The target is a response regulator receiver protein from Methanomicrobiaceae.

Target sequence: MHDKKILVVEDDAIISELIMWRLKDLGYANCKFVSSGEAAVEEARMMSPDLILMDVTLDGDLDGIDAIKEIKKFMPGVPFVYLSSHMENDIIERALETKPSGYIAKPFEDFELRMGIEIALMK

Starting nanobody binder, numbered sequentially along the chain: EVQLVESGGGLVQPGGSLTLSCAASGSISNLHFMAWYRQAPGKKRELVAGILDDGSTNYMDSVKGRFTISRDNAKNSVYLQMNSLRAEDTAVYYCAALEITRSDGFEDYWGQGTLVTVSS

A model of the two together, with the target as the first chain:
Amino acid sequence: MHDKKILVVEDDAIISELIMWRLKDLGYANCKFVSSGEAAVEEARMMSPDLILMDVTLDGDLDGIDAIKEIKKFMPGVPFVYLSSHMENDIIERALETKPSGYIAKPFEDFELRMGIEIALMK
Amino acid sequence: EVQLVESGGGLVQPGGSLTLSCAASGSISNLHFMAWYRQAPGKKRELVAGILDDGSTNYMDSVKGRFTISRDNAKNSVYLQMNSLRAEDTAVYYCAALEITRSDGFEDYWGQGTLVTVSS
């Protein structure tokens, strides 16, 4: 588990620091952080992550769902878990079409983050 | 809306100590994560120390053993005790907070910064 490569995509600087801190405490030493959907696609190509934690709502032209669709073109089997604060029904439908390995509501507890990651990595 | 106000910066000699304080005010729900960041001239802002509402703490490697973060949840305040100060600790220090809002979202807030200068 601790050697798995996790790509974290979050555009809020404080939330990203918190996620990276909690991942380190959970023993995940191979984590990379990017702050946009465009950077997520590029980093996934270089890194070939074992898991992606993807914020649904990202600033810029690609939201998190769009970024996942692009990544699946070259990594169709990669497990990914969405992070989300609120989702309207049309966003939920778009997200489910990508067949995520899980969903973690923000704000989250350590247990929710840990379980979401571990379940996704088992699949 | 939450406002963060830092205090306690100043000029200190190497080996000296300072305590930074940051008080949050306004319509506060839950300050889940509070932190101190710093930015030296020409460098990126970096996390110095963070503390969760449950008391769990994290420190950058270069300050471990010298700096202590603490919080007072009743006063919505966070503190940074800085001991054994070095010239490399010279920076503007920023208080930051992540609030869980009443609508179950996250909001981030930054103070305006307080200058710490470590010089002989």

All structures and binding outcomes here are computed predictions, not laboratory measurements.

Would the S56R mutant bind the target more weakly than the starting design, or more strongly?

Prediction: Much more weakly. S56, in the binder's CDR2 loop, only grazes target W21, and with arginine there the model finds no reliable way to dock the binder. That faint original contact does not explain so large a loss. The starting design remains the incumbent, the best design so far.

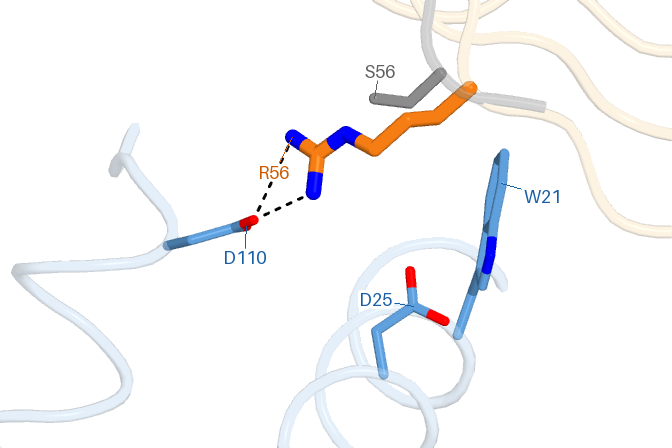
S56R beside target W21, D25 and D110, with the old side chain gray, the new one orange and target residues blue. These views use one predicted model apiece and draw its polar contacts as dashes; only those that persist from model to model count as bonds in the text.

Is L52N bad news for binding?

Prediction: Yes, very bad news. In the incumbent, L52 of CDR2 rests against target W21 and R22, whereas the mutant has no convincing bound structure. Asparagine is close to leucine in size but polar, so it probably makes a poor partner for the tryptophan ring and the arginine's hydrocarbon stem.

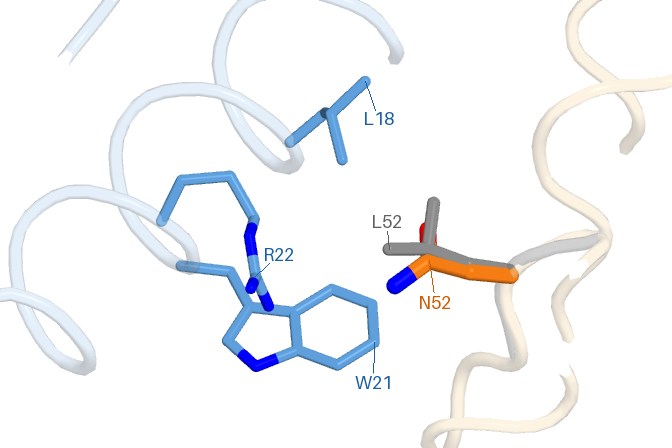
L52N, laid onto the earlier design's pose, with target L18, W21 and R22.

How is binding affected by F106Q?

Prediction: It isn't, really. F106, in the binder's CDR3, lies against target I15, K106 and P107. Glutamine keeps the I15 contact and forms a hydrogen bond to target K106, but gives up P107. The new bond may offset the lost packing, and the incumbent stays.

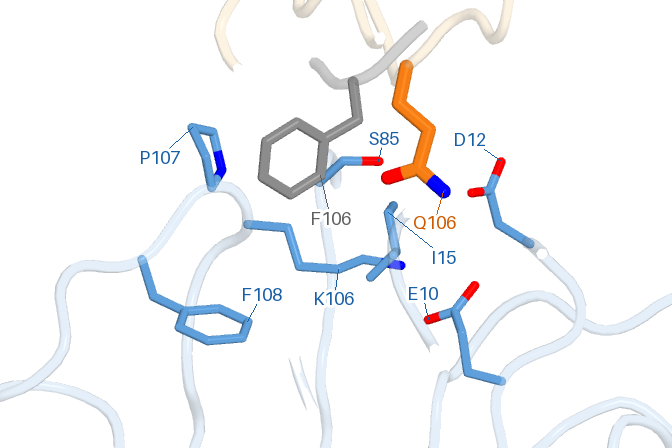
F106Q among target residues including I15, K106, P107 and F108.

Does F106V improve binding, or is it a liability?

Prediction: It's a liability. Valine replaces the ring that meets target I15, K106 and P107, and the binder can no longer be placed with confidence. Since the longer, polar glutamine is tolerated, reach seems to matter here more than hydrophobicity alone. The binder keeps F106.

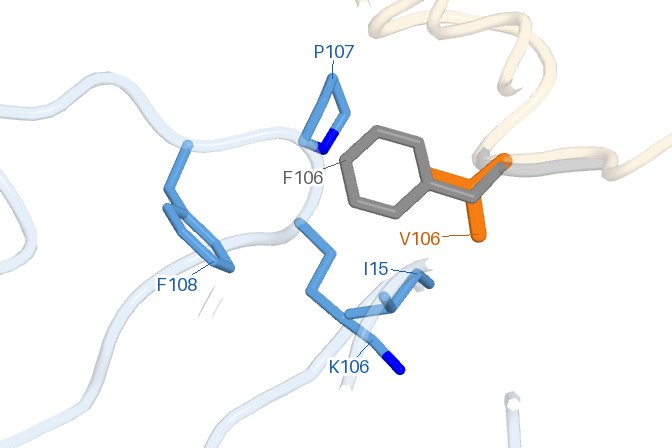
F106V with target I15, K106, P107 and F108.

Suppose the budget covers only mutants that improve binding. Does L98I+D108L qualify?

Prediction: It doesn't; binding drops sharply. In the incumbent's CDR3, L98 contacts target I14 and I15, while D108 touches I14 and sits near the like charge of target D12. The double mutant yields no trustworthy complex, so its contacts cannot be read. Neither mutation can be blamed alone, and the pair is set aside.

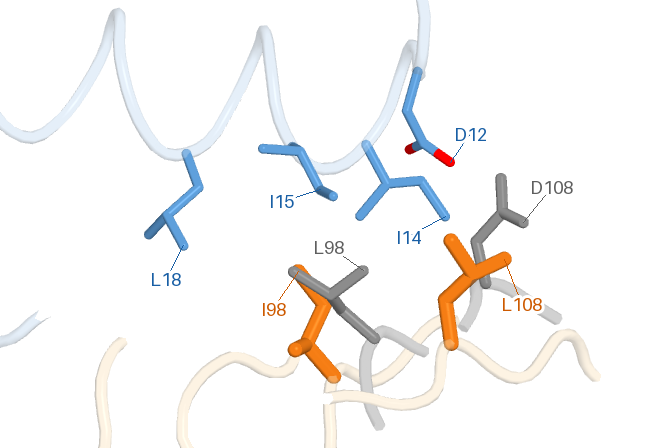
L98I+D108L with target D12, I14, I15 and L18.

Would the N58R mutant bind more weakly than the incumbent, or more strongly?

Prediction: Probably neither; they are roughly equal. N58 of CDR2 leans on target W21. Arginine preserves that contact and adds a salt bridge to target D25, but also approaches the positive charge of target K24, so attraction and repulsion may cancel. Elsewhere, binder L47 picks up target E17 and binder A96 picks up I14, with no net benefit. N58 stays.

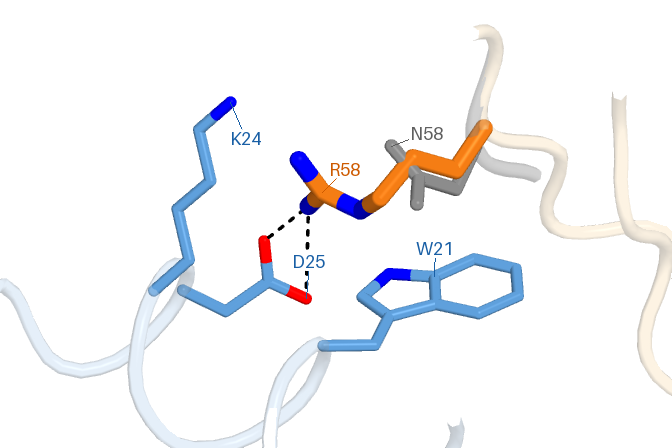
N58R with target W21, K24 and D25.

Is D104F+D108H bad news for the binder?

Prediction: Yes, binding is far weaker. In the incumbent's CDR3, D104 skims target S85 and H86, and D108 lies on target I14 near D12. With both acids exchanged for bulkier rings, no dependable binding mode emerges. Either mutation or both could be responsible, and neither is kept.

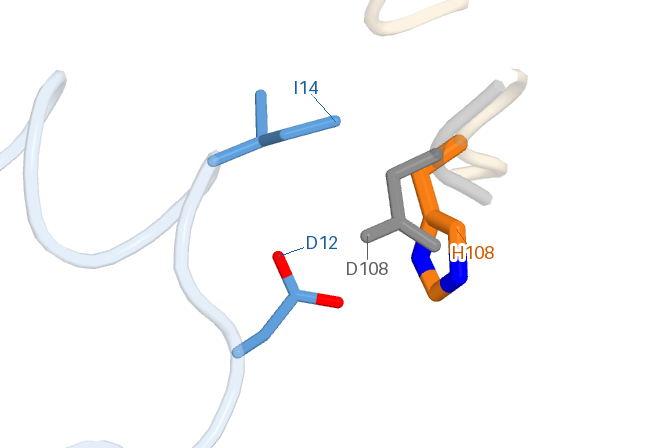
D108H with target D12 and I14.

What does S56M do to binding?

Prediction: It weakens it. The binder's small serine hardly meets target W21, and methionine leaves the docking uncertain. Along with S56R, this suggests that the incumbent, as it stands, accommodates a long side chain poorly at this CDR2 position, though the contacts do not show why. The serine is retained.

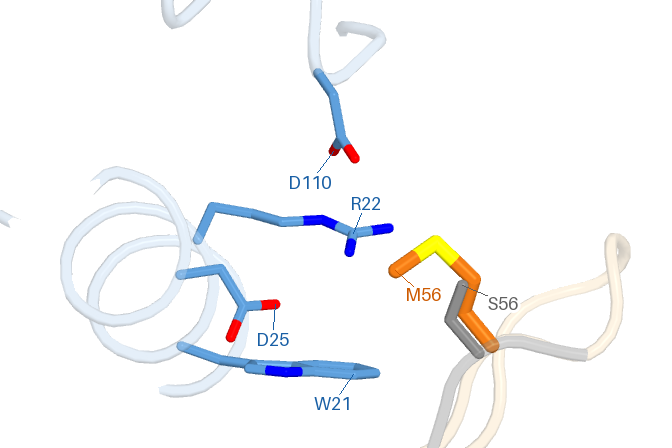
S56M with target W21, R22, D25 and D110.

Does F106W improve binding, or is it a liability?

Prediction: It improves binding. Tryptophan holds on to the phenylalanine's partners, target I15, K106 and P107, and extends to L18 and F108. Binder L47, S56 and A96 also settle against target E17, W21 and I14, respectively. The larger ring probably fills the hydrophobic space between the target's helix and loop more completely, which fits the failure of short valine and the tolerance of longer glutamine. The F106W mutant becomes the incumbent.

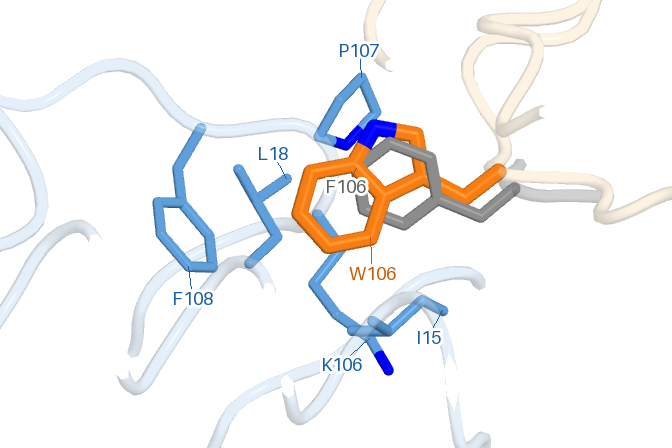
F106W with target I15, L18, K106, P107 and F108.

If only mutants that improve binding are worth the budget, does G105E qualify?

Prediction: It qualifies; binding goes up. Both glycine and glutamate at this CDR3 position merely brush target P107, so the contacts do not account for the gain. Replacing glycine restricts the backbone and might steady the loop next to binder W106, but that is conjecture. G105E joins F106W in the incumbent.

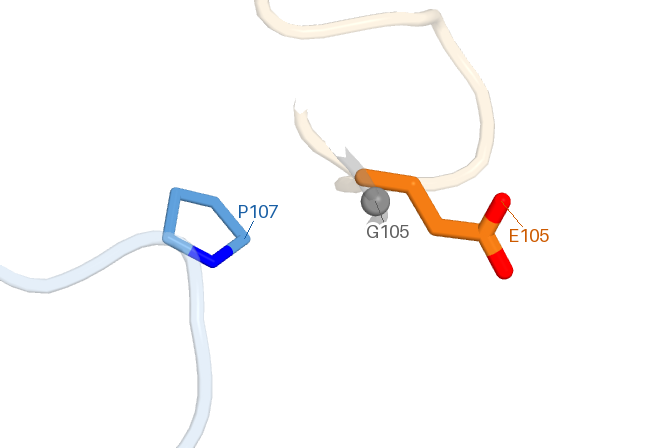
G105E with target P107.

Would D108S make binding weaker than the incumbent's, or stronger?

Prediction: Stronger, most likely. The binder's D108 holds a negative charge close to target D12. Serine removes that charge, forms a hydrogen bond to D12 and still touches target I14. Trading repulsion for a bond is the likely benefit. Leucine and histidine also remove the acid, so small size may matter too, although their accompanying mutations cloud the comparison. D108S is carried forward.

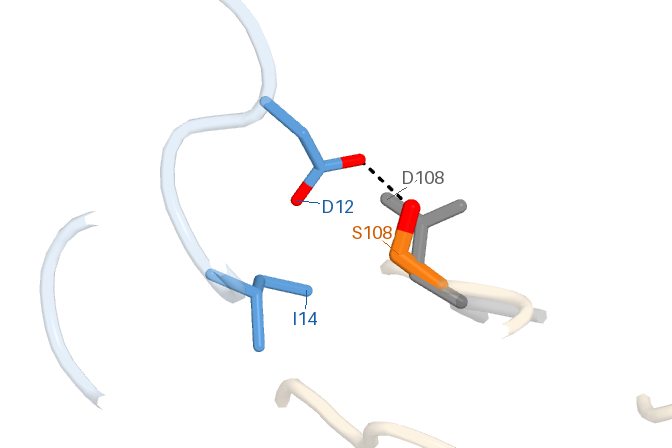
D108S with target D12 and I14.

Does E105D spell bad news for binding?

Prediction: No, neither good nor bad. In the incumbent, now modelled with S108, binder E105 lies against target H86 and forms a hydrogen bond to it. The shorter aspartate loses both interactions and only skirts target P107. Because the outcome hardly moves, the H86 contact appears dispensable. E105 stays.

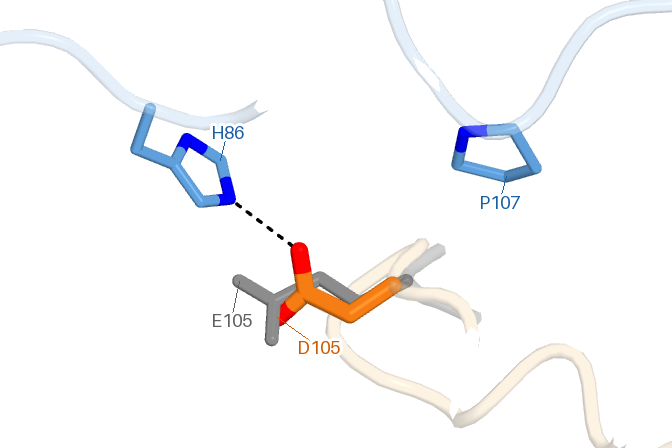
E105D with target H86 and P107.

How is binding affected by F33V+E105N?

Prediction: Negatively. The incumbent's F33, in CDR1, spans target I14, L18 and W21, while valine reaches only L18. Asparagine at binder position 105 loses target H86 and has just glancing contact with S85 and P107. Binder H32 gains a hydrogen bond to target R22, but binder S56 comes away from W21.

Since E105D gives up H86 at little cost, the missing aromatic ring is the likelier cause, though no mutant tests F33V alone. The incumbent is unchanged.

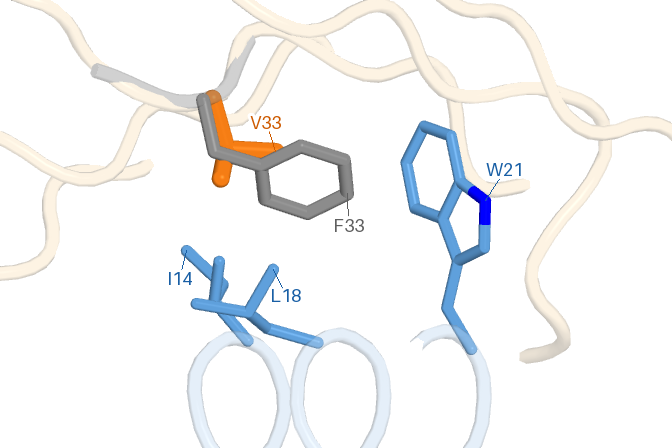
F33V with target I14, L18 and W21.

Is S56V an improvement to binding, or a liability?

Prediction: Neither; it's neutral. Binder S56 already rests on target W21 in this incumbent, and valine does the same without finding another partner. A compact side chain, polar or not, seems sufficient for that contact. The mutation is not adopted.

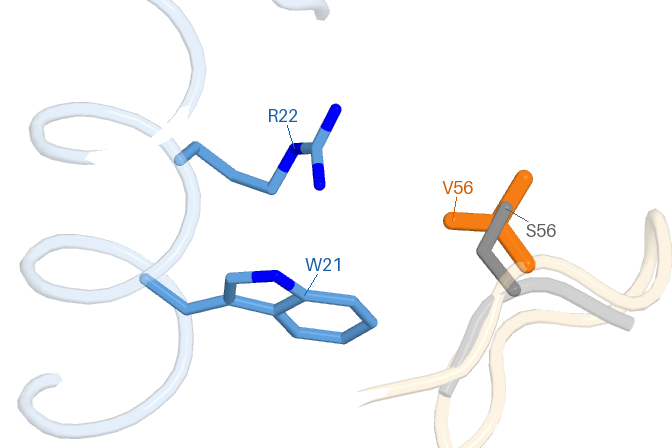
S56V with target W21 and R22.

On a budget reserved for improved binding, does T57A make the cut?

Prediction: It doesn't; binding is flat. T57 of CDR2 scarcely reaches target W21, and the same goes for alanine. Although its neighbours on both sides contact that tryptophan, this side chain appears to contribute little. The incumbent keeps T57.

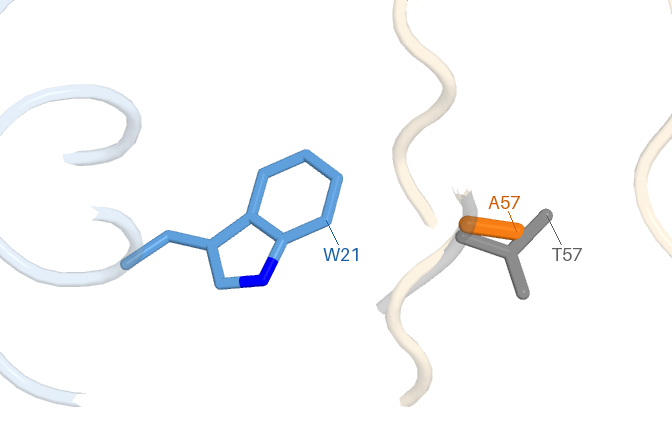
T57A with target W21.

Would the S56R+L98I mutant bind more weakly than the incumbent, or more strongly?

Prediction: More strongly, most likely. Binder R56 keeps the serine's contact with target W21 and reaches D110 to form a salt bridge, despite coming near the like charge of target R22. In CDR3, I98 retains the leucine's contacts with target I14 and I15 and adds L18. Both changes look useful, but neither can be credited separately.

Each mutation has already appeared in a mutant predicted to bind far worse, S56R alone and L98I with D108L. Perhaps the remodelled CDR3 now anchors the binder well enough for arginine to find its partner, or perhaps the two mutations depend on each other. Both are kept.

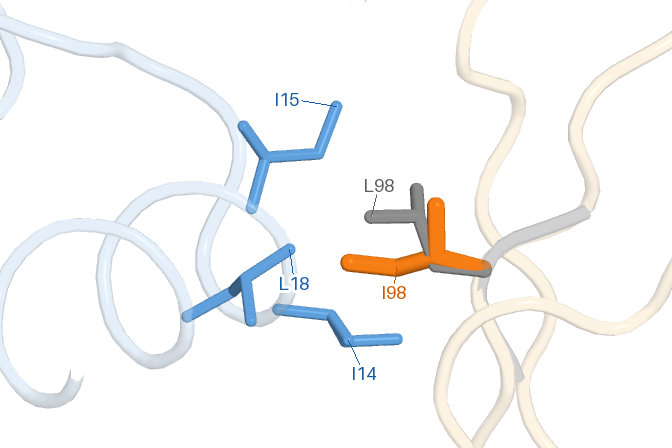
L98I with target I14, I15 and L18.

The best design of the series is therefore S56R+L98I+G105E+F106W+D108S. It is predicted to bind far better than the starting design, and its interface is modelled with confidence.

Final sequence: EVQLVESGGGLVQPGGSLTLSCAASGSISNLHFMAWYRQAPGKKRELVAGILDDGRTNYMDSVKGRFTISRDNAKNSVYLQMNSLRAEDTAVYYCAAIEITRSDEWESYWGQGTLVTVSS

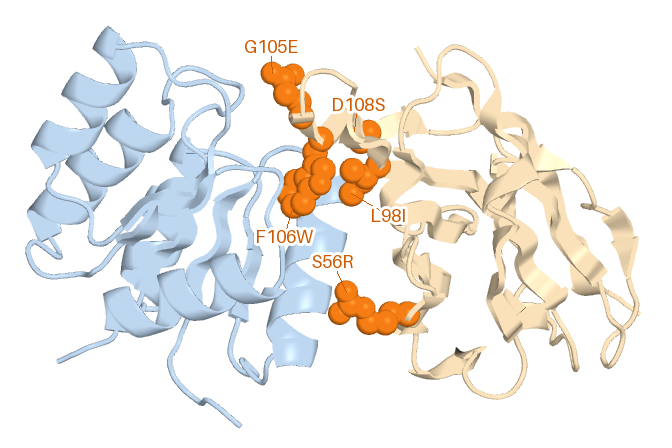
The whole final complex, with the target pale blue, the binder pale orange and the side chains that differ from the start as orange spheres.

The predictions favor a binder that covers the target's helical face at I14, I15, L18 and W21, together with the loop from K106 to F108. Binder position 106 does best with a large aromatic side chain, tryptophan, which touches both helix and loop. Around it, binder F33, A96, I98 and framework W110 supply hydrophobic cover for the helix, and I100 and D104 lie against target P107. In CDR2, a nonpolar L52 against target W21 and R22 appears important.

Among the polar positions, the predictions favor a small, uncharged hydrogen-bonding residue such as serine at binder position 108, facing target D12. At position 105, glutamate beats glycine and aspartate does about as well. Arginine at 56 can pair with target D110, but it is favored only in the company of I98 and the other CDR3 mutations. Binder positions 57 and 58 tolerate the substitutions tried without gaining from them.

The choices to avoid in the binder, on these predictions, are asparagine at 52, a short side chain such as valine at 106, an acid at 108, and a long side chain at 56 in the otherwise unchanged starting design. Shrinking F33 or adding bulk at 104 or 108 also looks risky, though that evidence comes only from paired mutations.